# Side chains at the interface of a minibinder and a cell division inhibitor

The target was a cell division inhibitor from Oceanospirillales, possibly a single domain of the full protein. Its binding site combined a β-strand, a neighbouring helical surface rich in leucine and methionine, and the loops around them.

Target sequence: MLQAANRYNHSEPTLPGLIRPVAPPQSDPAGLAGKVTEIVLQSSNFEQMTMLLPLLAQLSKDDRWFAWIAPPATLPKDLLEAAGIDLNKIMLLQPDQSHSTYQLACQALTAGTCHAVISWPGSLTNEQLHGLEAAASNGQSHGIVIRDRQLS

Starting minibinder, 74 residues: SIRIIFLSPEEFEEYVRRYRDEIEYFEEEENGRRARAVIRRDGGDTYIIIGFSDKTKELAGRLLTRVFFLARSQ

All structures and binding outcomes here were computed, not measured. Each step made one swap in the parent, meaning the best design up to that point, and only a variant that ranked higher replaced it.

## Helix 2 and the loop before it

The first step was G61W in binder helix 2, where glycine had only grazed target M51 and P54. The bottom line was far poorer predicted binding. Tryptophan lay against target M51, but hydrogen bonds from binder F6 to target Q42 and from binder T65 to target L55 disappeared. The large, rigid ring probably could not fit without displacing the binder.

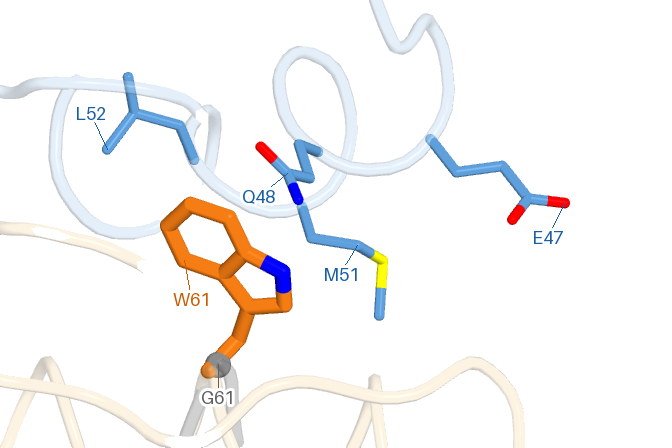
G61W near target E47, Q48, M51 and L52 (blue), with the old binder laid onto the new pose, the old residue gray and the new one orange. Dashes in these pictures mark polar contacts in a single prediction; some don't hold up in repeat predictions, and the text doesn't count them.

D54F changed a binder loop aspartate that sat close to the likewise negative target E47. Compared with the parent, the variant showed a gain in predicted affinity, and it became the new parent. Phenylalanine rested against E47, and binder A60 met target M51, although hydrogen bonds to target Q42 were lost. Relief of charge repulsion and the added ring contact may both have helped.

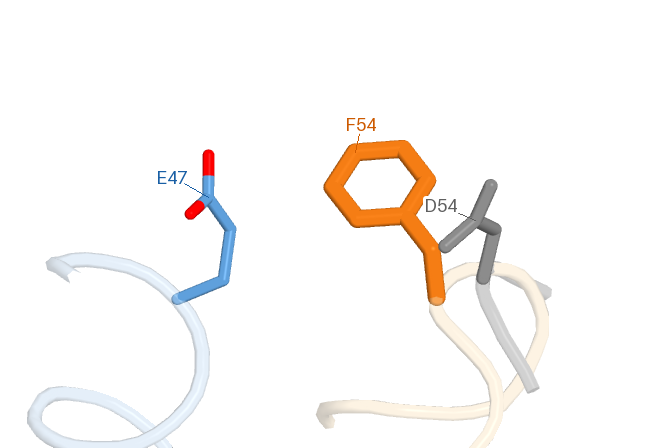
D54F beside target E47.

## The ends of strand 1 and helix 2

L7Q replaced a leucine in binder strand 1 that only brushed target Q42 and R149. Following this swap, the binder was predicted to bind about as strongly as before, so leucine stayed. Glutamine was equally peripheral, which likely explained the indifference.

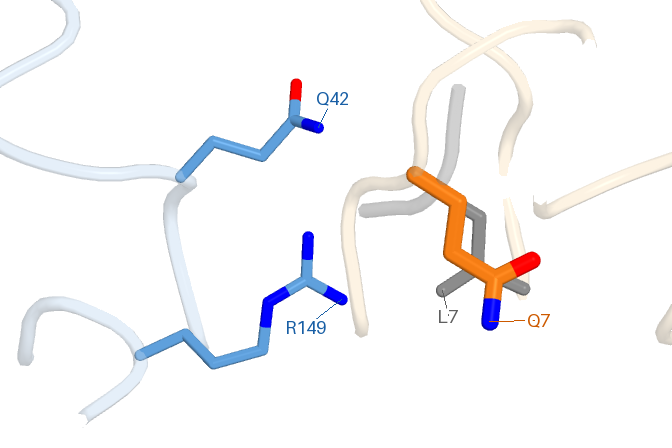
L7Q with target Q42 and R149.

R72A shortened an arginine in binder helix 2 that touched target A30 and L32 and hydrogen-bonded to the A30 backbone. Set against the parent, the variant bound tighter in the prediction, and the swap was carried forward. Alanine kept only the L32 contact. The contacts alone did not explain the gain, though holding a flexible, charged chain beside a nonpolar loop may have cost more than its hydrogen bond returned.

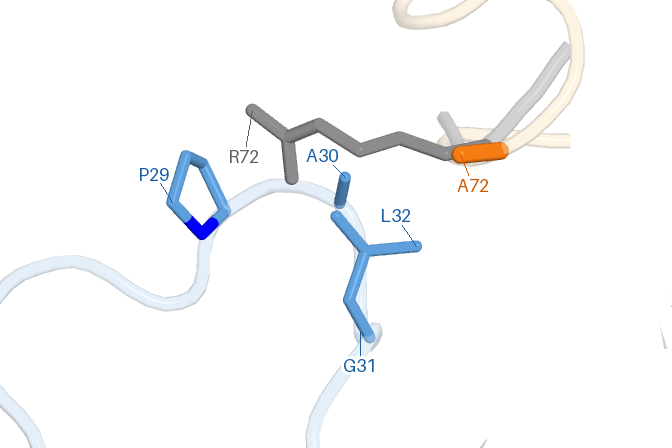
R72A beside target P29, A30, G31 and L32.

The next change was S73T, at the adjacent binder serine, which had scant contact with target A30. The outcome for predicted binding was essentially no change, and serine remained. Threonine's extra methyl group brought fuller contact with A30, apparently too small an addition to matter.

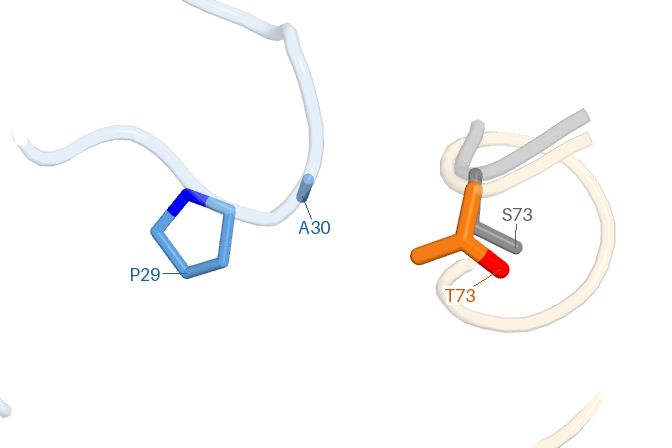
S73T near target P29 and A30.

## Around target M51 and the paired strands

F52N removed a binder loop ring that lay against target E47, Q48 and M51. Variant versus parent was roughly a tie in computed binding, so phenylalanine was retained. Asparagine hardly reached M51, and binder K57 lost its hydrogen bond to target T50, while binder I5 met target V40. Either the ring contributed little or the new strand contact compensated.

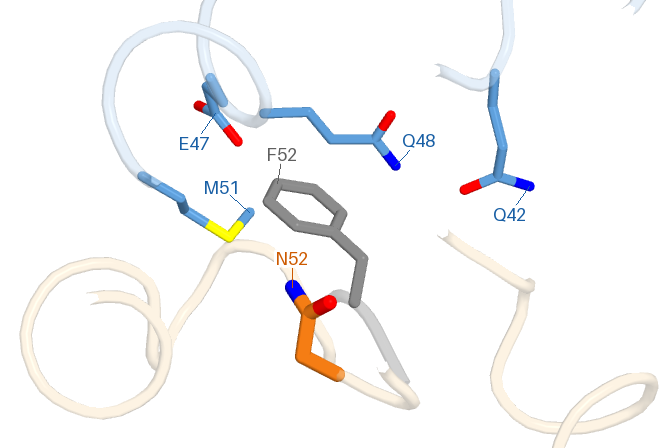
F52N among target Q42, E47, Q48 and M51.

I2K altered binder strand 1, where isoleucine touched target T37 and formed backbone hydrogen bonds with target V36 and E38. The verdict was poorer predicted binding, and the swap was dropped. Lysine preserved those contacts, but farther along, binder F6 lost its backbone bond to target V40. A charged residue less inclined than isoleucine to form a strand may have loosened the pairing.

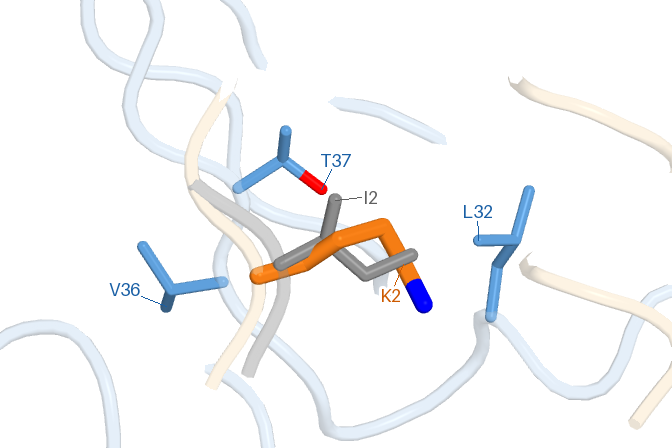
I2K with target L32, V36 and T37.

A60I enlarged an alanine in binder helix 2 that rested on target M51. Relative to the parent, modelled affinity showed no real change, and alanine stayed. Isoleucine still touched M51, and binder L64 reached target L55, but binder I50 lost touch with M51. The extra bulk seemed merely to redistribute the packing.

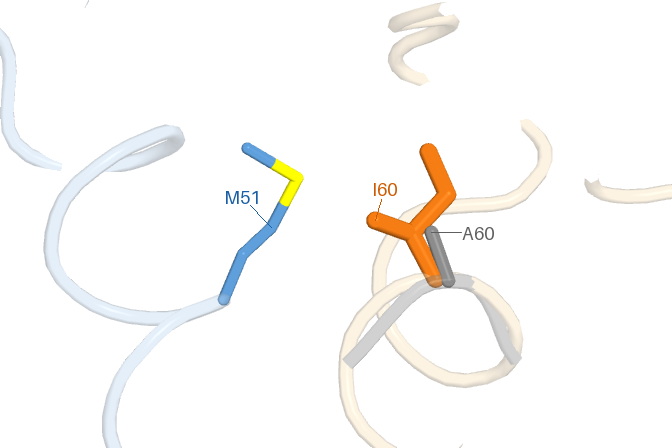
A60I beside target M51.

I50Y changed an isoleucine in binder strand 4 that also leaned on target M51. After this swap, the binder was expected to bind more weakly, so the parent stood. Tyrosine maintained the M51 contact, but binder T65 no longer nestled against target L55. The longer aromatic side chain may have nudged helix 2 out of place.

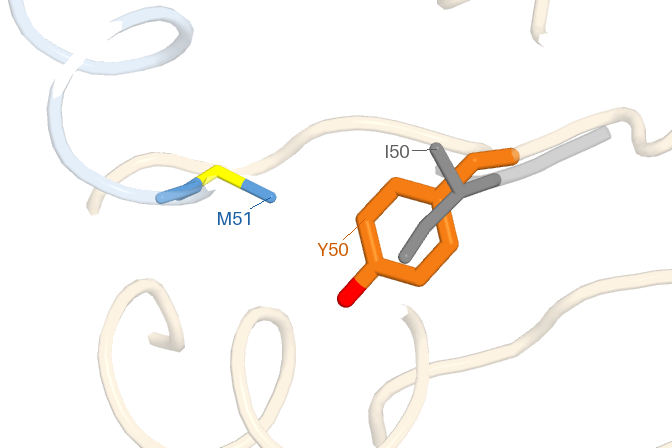
I50Y beside target M51.

G61L returned to the binder glycine that skimmed target M51 and P54. Variant and parent were predicted to bind about the same, and glycine was kept. Leucine engaged both target residues, while binder K57 lost its contact with target E47 and its hydrogen bond to target T50. Smaller and more adaptable than tryptophan, leucine apparently fitted, with gains and losses cancelling.

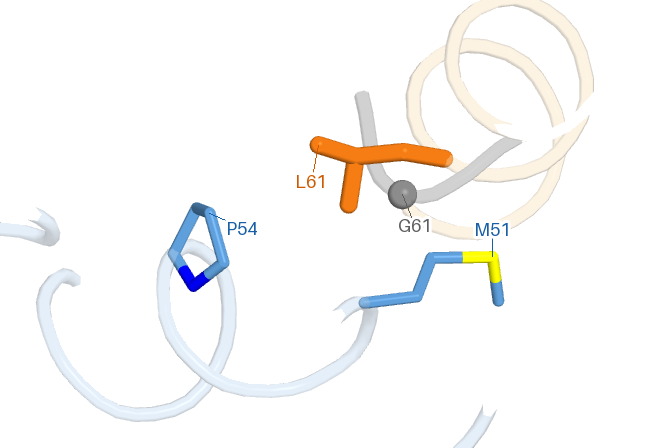
G61L facing target M51 and P54.

Another step made the swap R3K in binder strand 1, where arginine lay against target E38 and formed a salt bridge with it. The computed result was little change in binding, and arginine remained. Lysine held the bridge and added contact with target V40, but approached the positive target R147. Either basic side chain seemed adequate opposite E38.

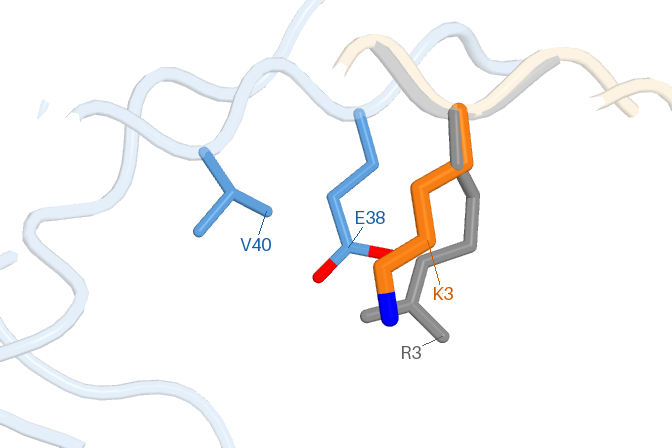
R3K across from target E38 and V40.

G61A added just a methyl group to the binder glycine at the fringe of target M51 and P54. In predicted binding, neither variant nor parent had a clear advantage, so glycine again stayed. Alanine settled against M51, while binder T65 lost its hold on target L55. As with leucine, a local gain appeared to be offset elsewhere.

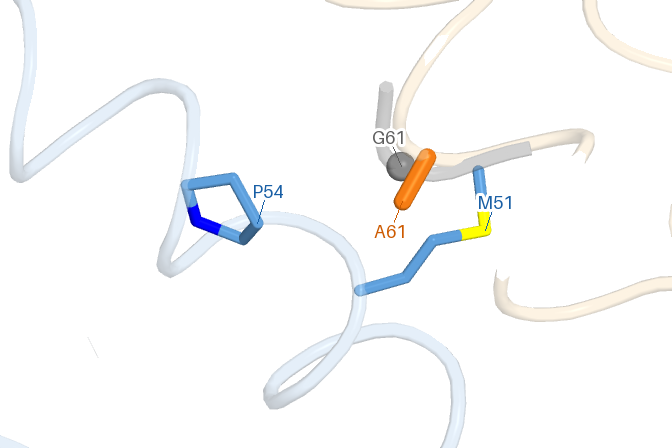
G61A facing target M51 and P54.

I2R revisited the binder isoleucine that touched target T37 and paired with the backbone of target V36 and E38. The upshot was poorer modelled binding, and isoleucine was retained. Arginine contacted target L32 and T37 and hydrogen-bonded to T37, but the backbone bond to V36 vanished, as did that between binder F6 and target V40. Together with lysine, this suggested that long, positive side chains here disturbed the strand pairing.

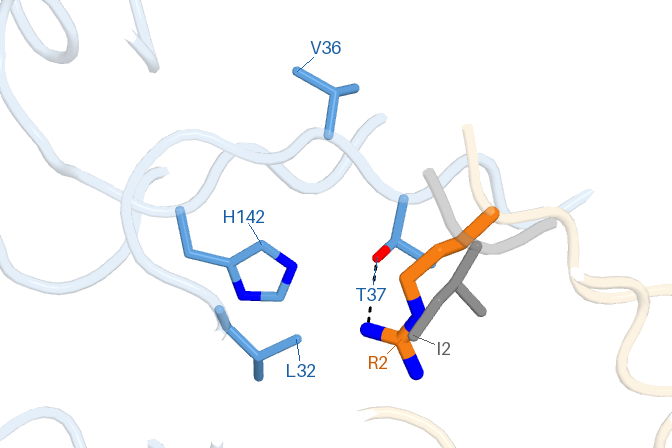
I2R among target L32, V36, T37 and H142.

## The nonpolar faces of helix 2 and strand 1

F68V shrank a phenylalanine in binder helix 2 that spanned target L32, T37 and L55. In comparison with the parent, the variant showed a large loss of predicted affinity and was set aside. Valine reached only L55. The ring had probably filled a hollow where the target's loop, strand and helix met, which a short side chain could not do.

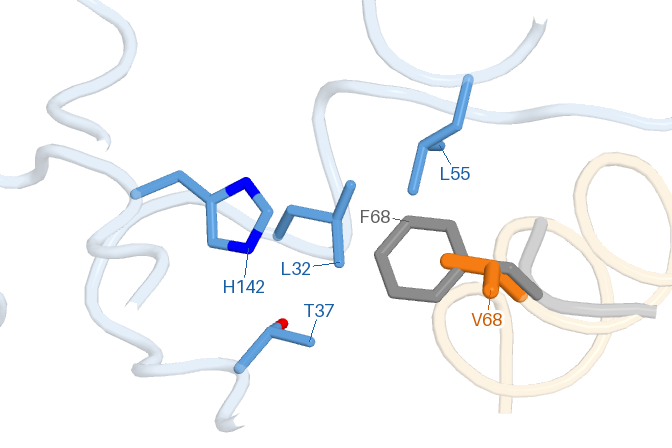
F68V among target L32, T37, L55 and H142.

L64V shortened a leucine in the same binder helix that made only glancing contact with target L52. Following the swap, computed binding was about as strong as before, and leucine stayed. Valine touched target M51, while binder I50 ceased to. The leucine had apparently supplied little that could be lost.

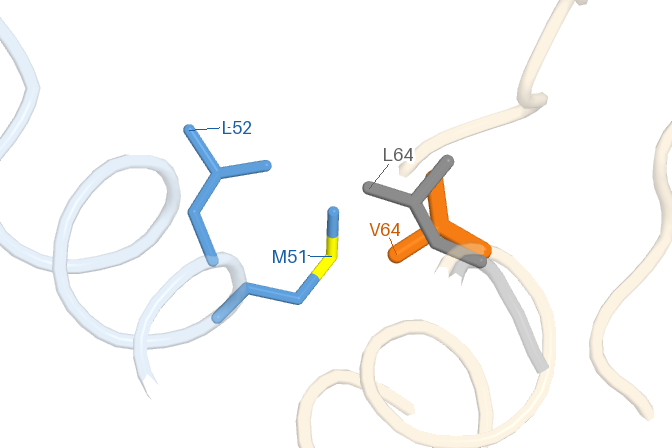
L64V near target M51 and L52.

F6V replaced a phenylalanine in binder strand 1 that contacted target L41, Q48, M51 and L52 and paired with the backbone of target V40. Against the parent, the variant was predicted to bind tighter, and it was carried forward. Valine kept the pairing and the L41 and M51 contacts, and its backbone gained a hydrogen bond to target R149. Its compact, β-branched shape may have suited the paired strand well enough to outweigh the lost packing.

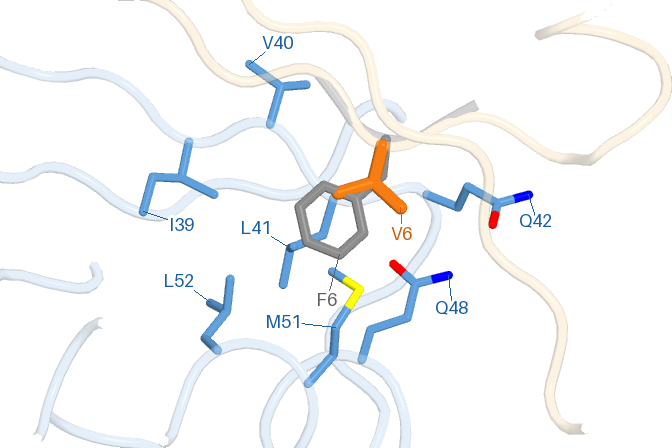
F6V with target I39, V40, L41, Q42, Q48, M51 and L52.

The swap F69L was made in binder helix 2, where the ring lay across target L55, Q58 and L59. The predicted outcome was no appreciable change in binding, so phenylalanine remained. Leucine retained only Q58, while binder A72 gained contact with target A30. This ring seemed far more dispensable than its neighbour, binder F68.

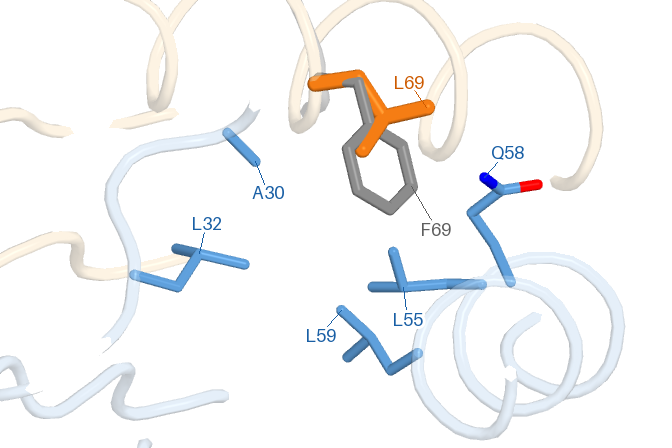
F69L with target A30, L32, L55, Q58 and L59.

## The interface as a whole

The best design of the series carried D54F, R72A and F6V. Its predicted binding was far better than that of the starting design, and its interface was modelled with confidence.

Final sequence: SIRIIVLSPEEFEEYVRRYRDEIEYFEEEENGRRARAVIRRDGGDTYIIIGFSFKTKELAGRLLTRVFFLAASQ

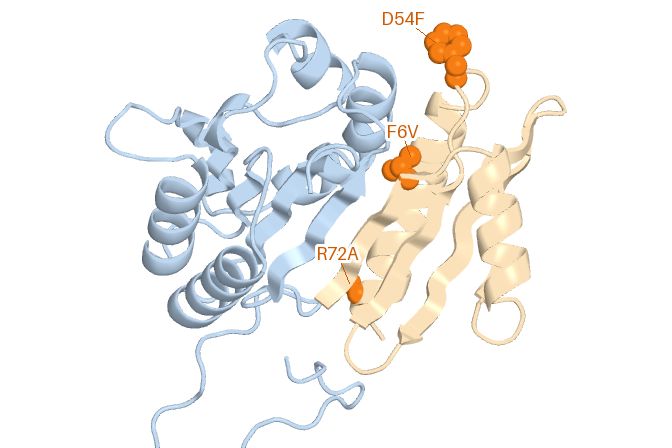
The final complex, with the target pale blue, the binder pale orange and the side chains that differ from the start as orange spheres.

The predictions favoured a binder strand paired with the backbone of target E38 and V40. In the best design, this strand had nonpolar, β-branched residues at positions 2, 4 and 6, although position 4 was never varied. Arginine or lysine served at binder position 3, opposite target E38. On binder helix 2, the predictions strongly favoured the large F68 ring, bridging target L32, T37 and L55, over valine. They also preferred alanine to arginine at binder position 72, and uncharged phenylalanine to aspartate at 54, beside target E47.

Binder positions 7, 52, 60, 64, 69 and 73 tolerated the swaps tried, and position 61 accepted glycine, alanine or leucine. The features to avoid in a binder, according to the predictions, were a long, positive side chain at 2, tyrosine at 50, an acidic residue at 54 and, above all, tryptophan at 61 or a short side chain at 68.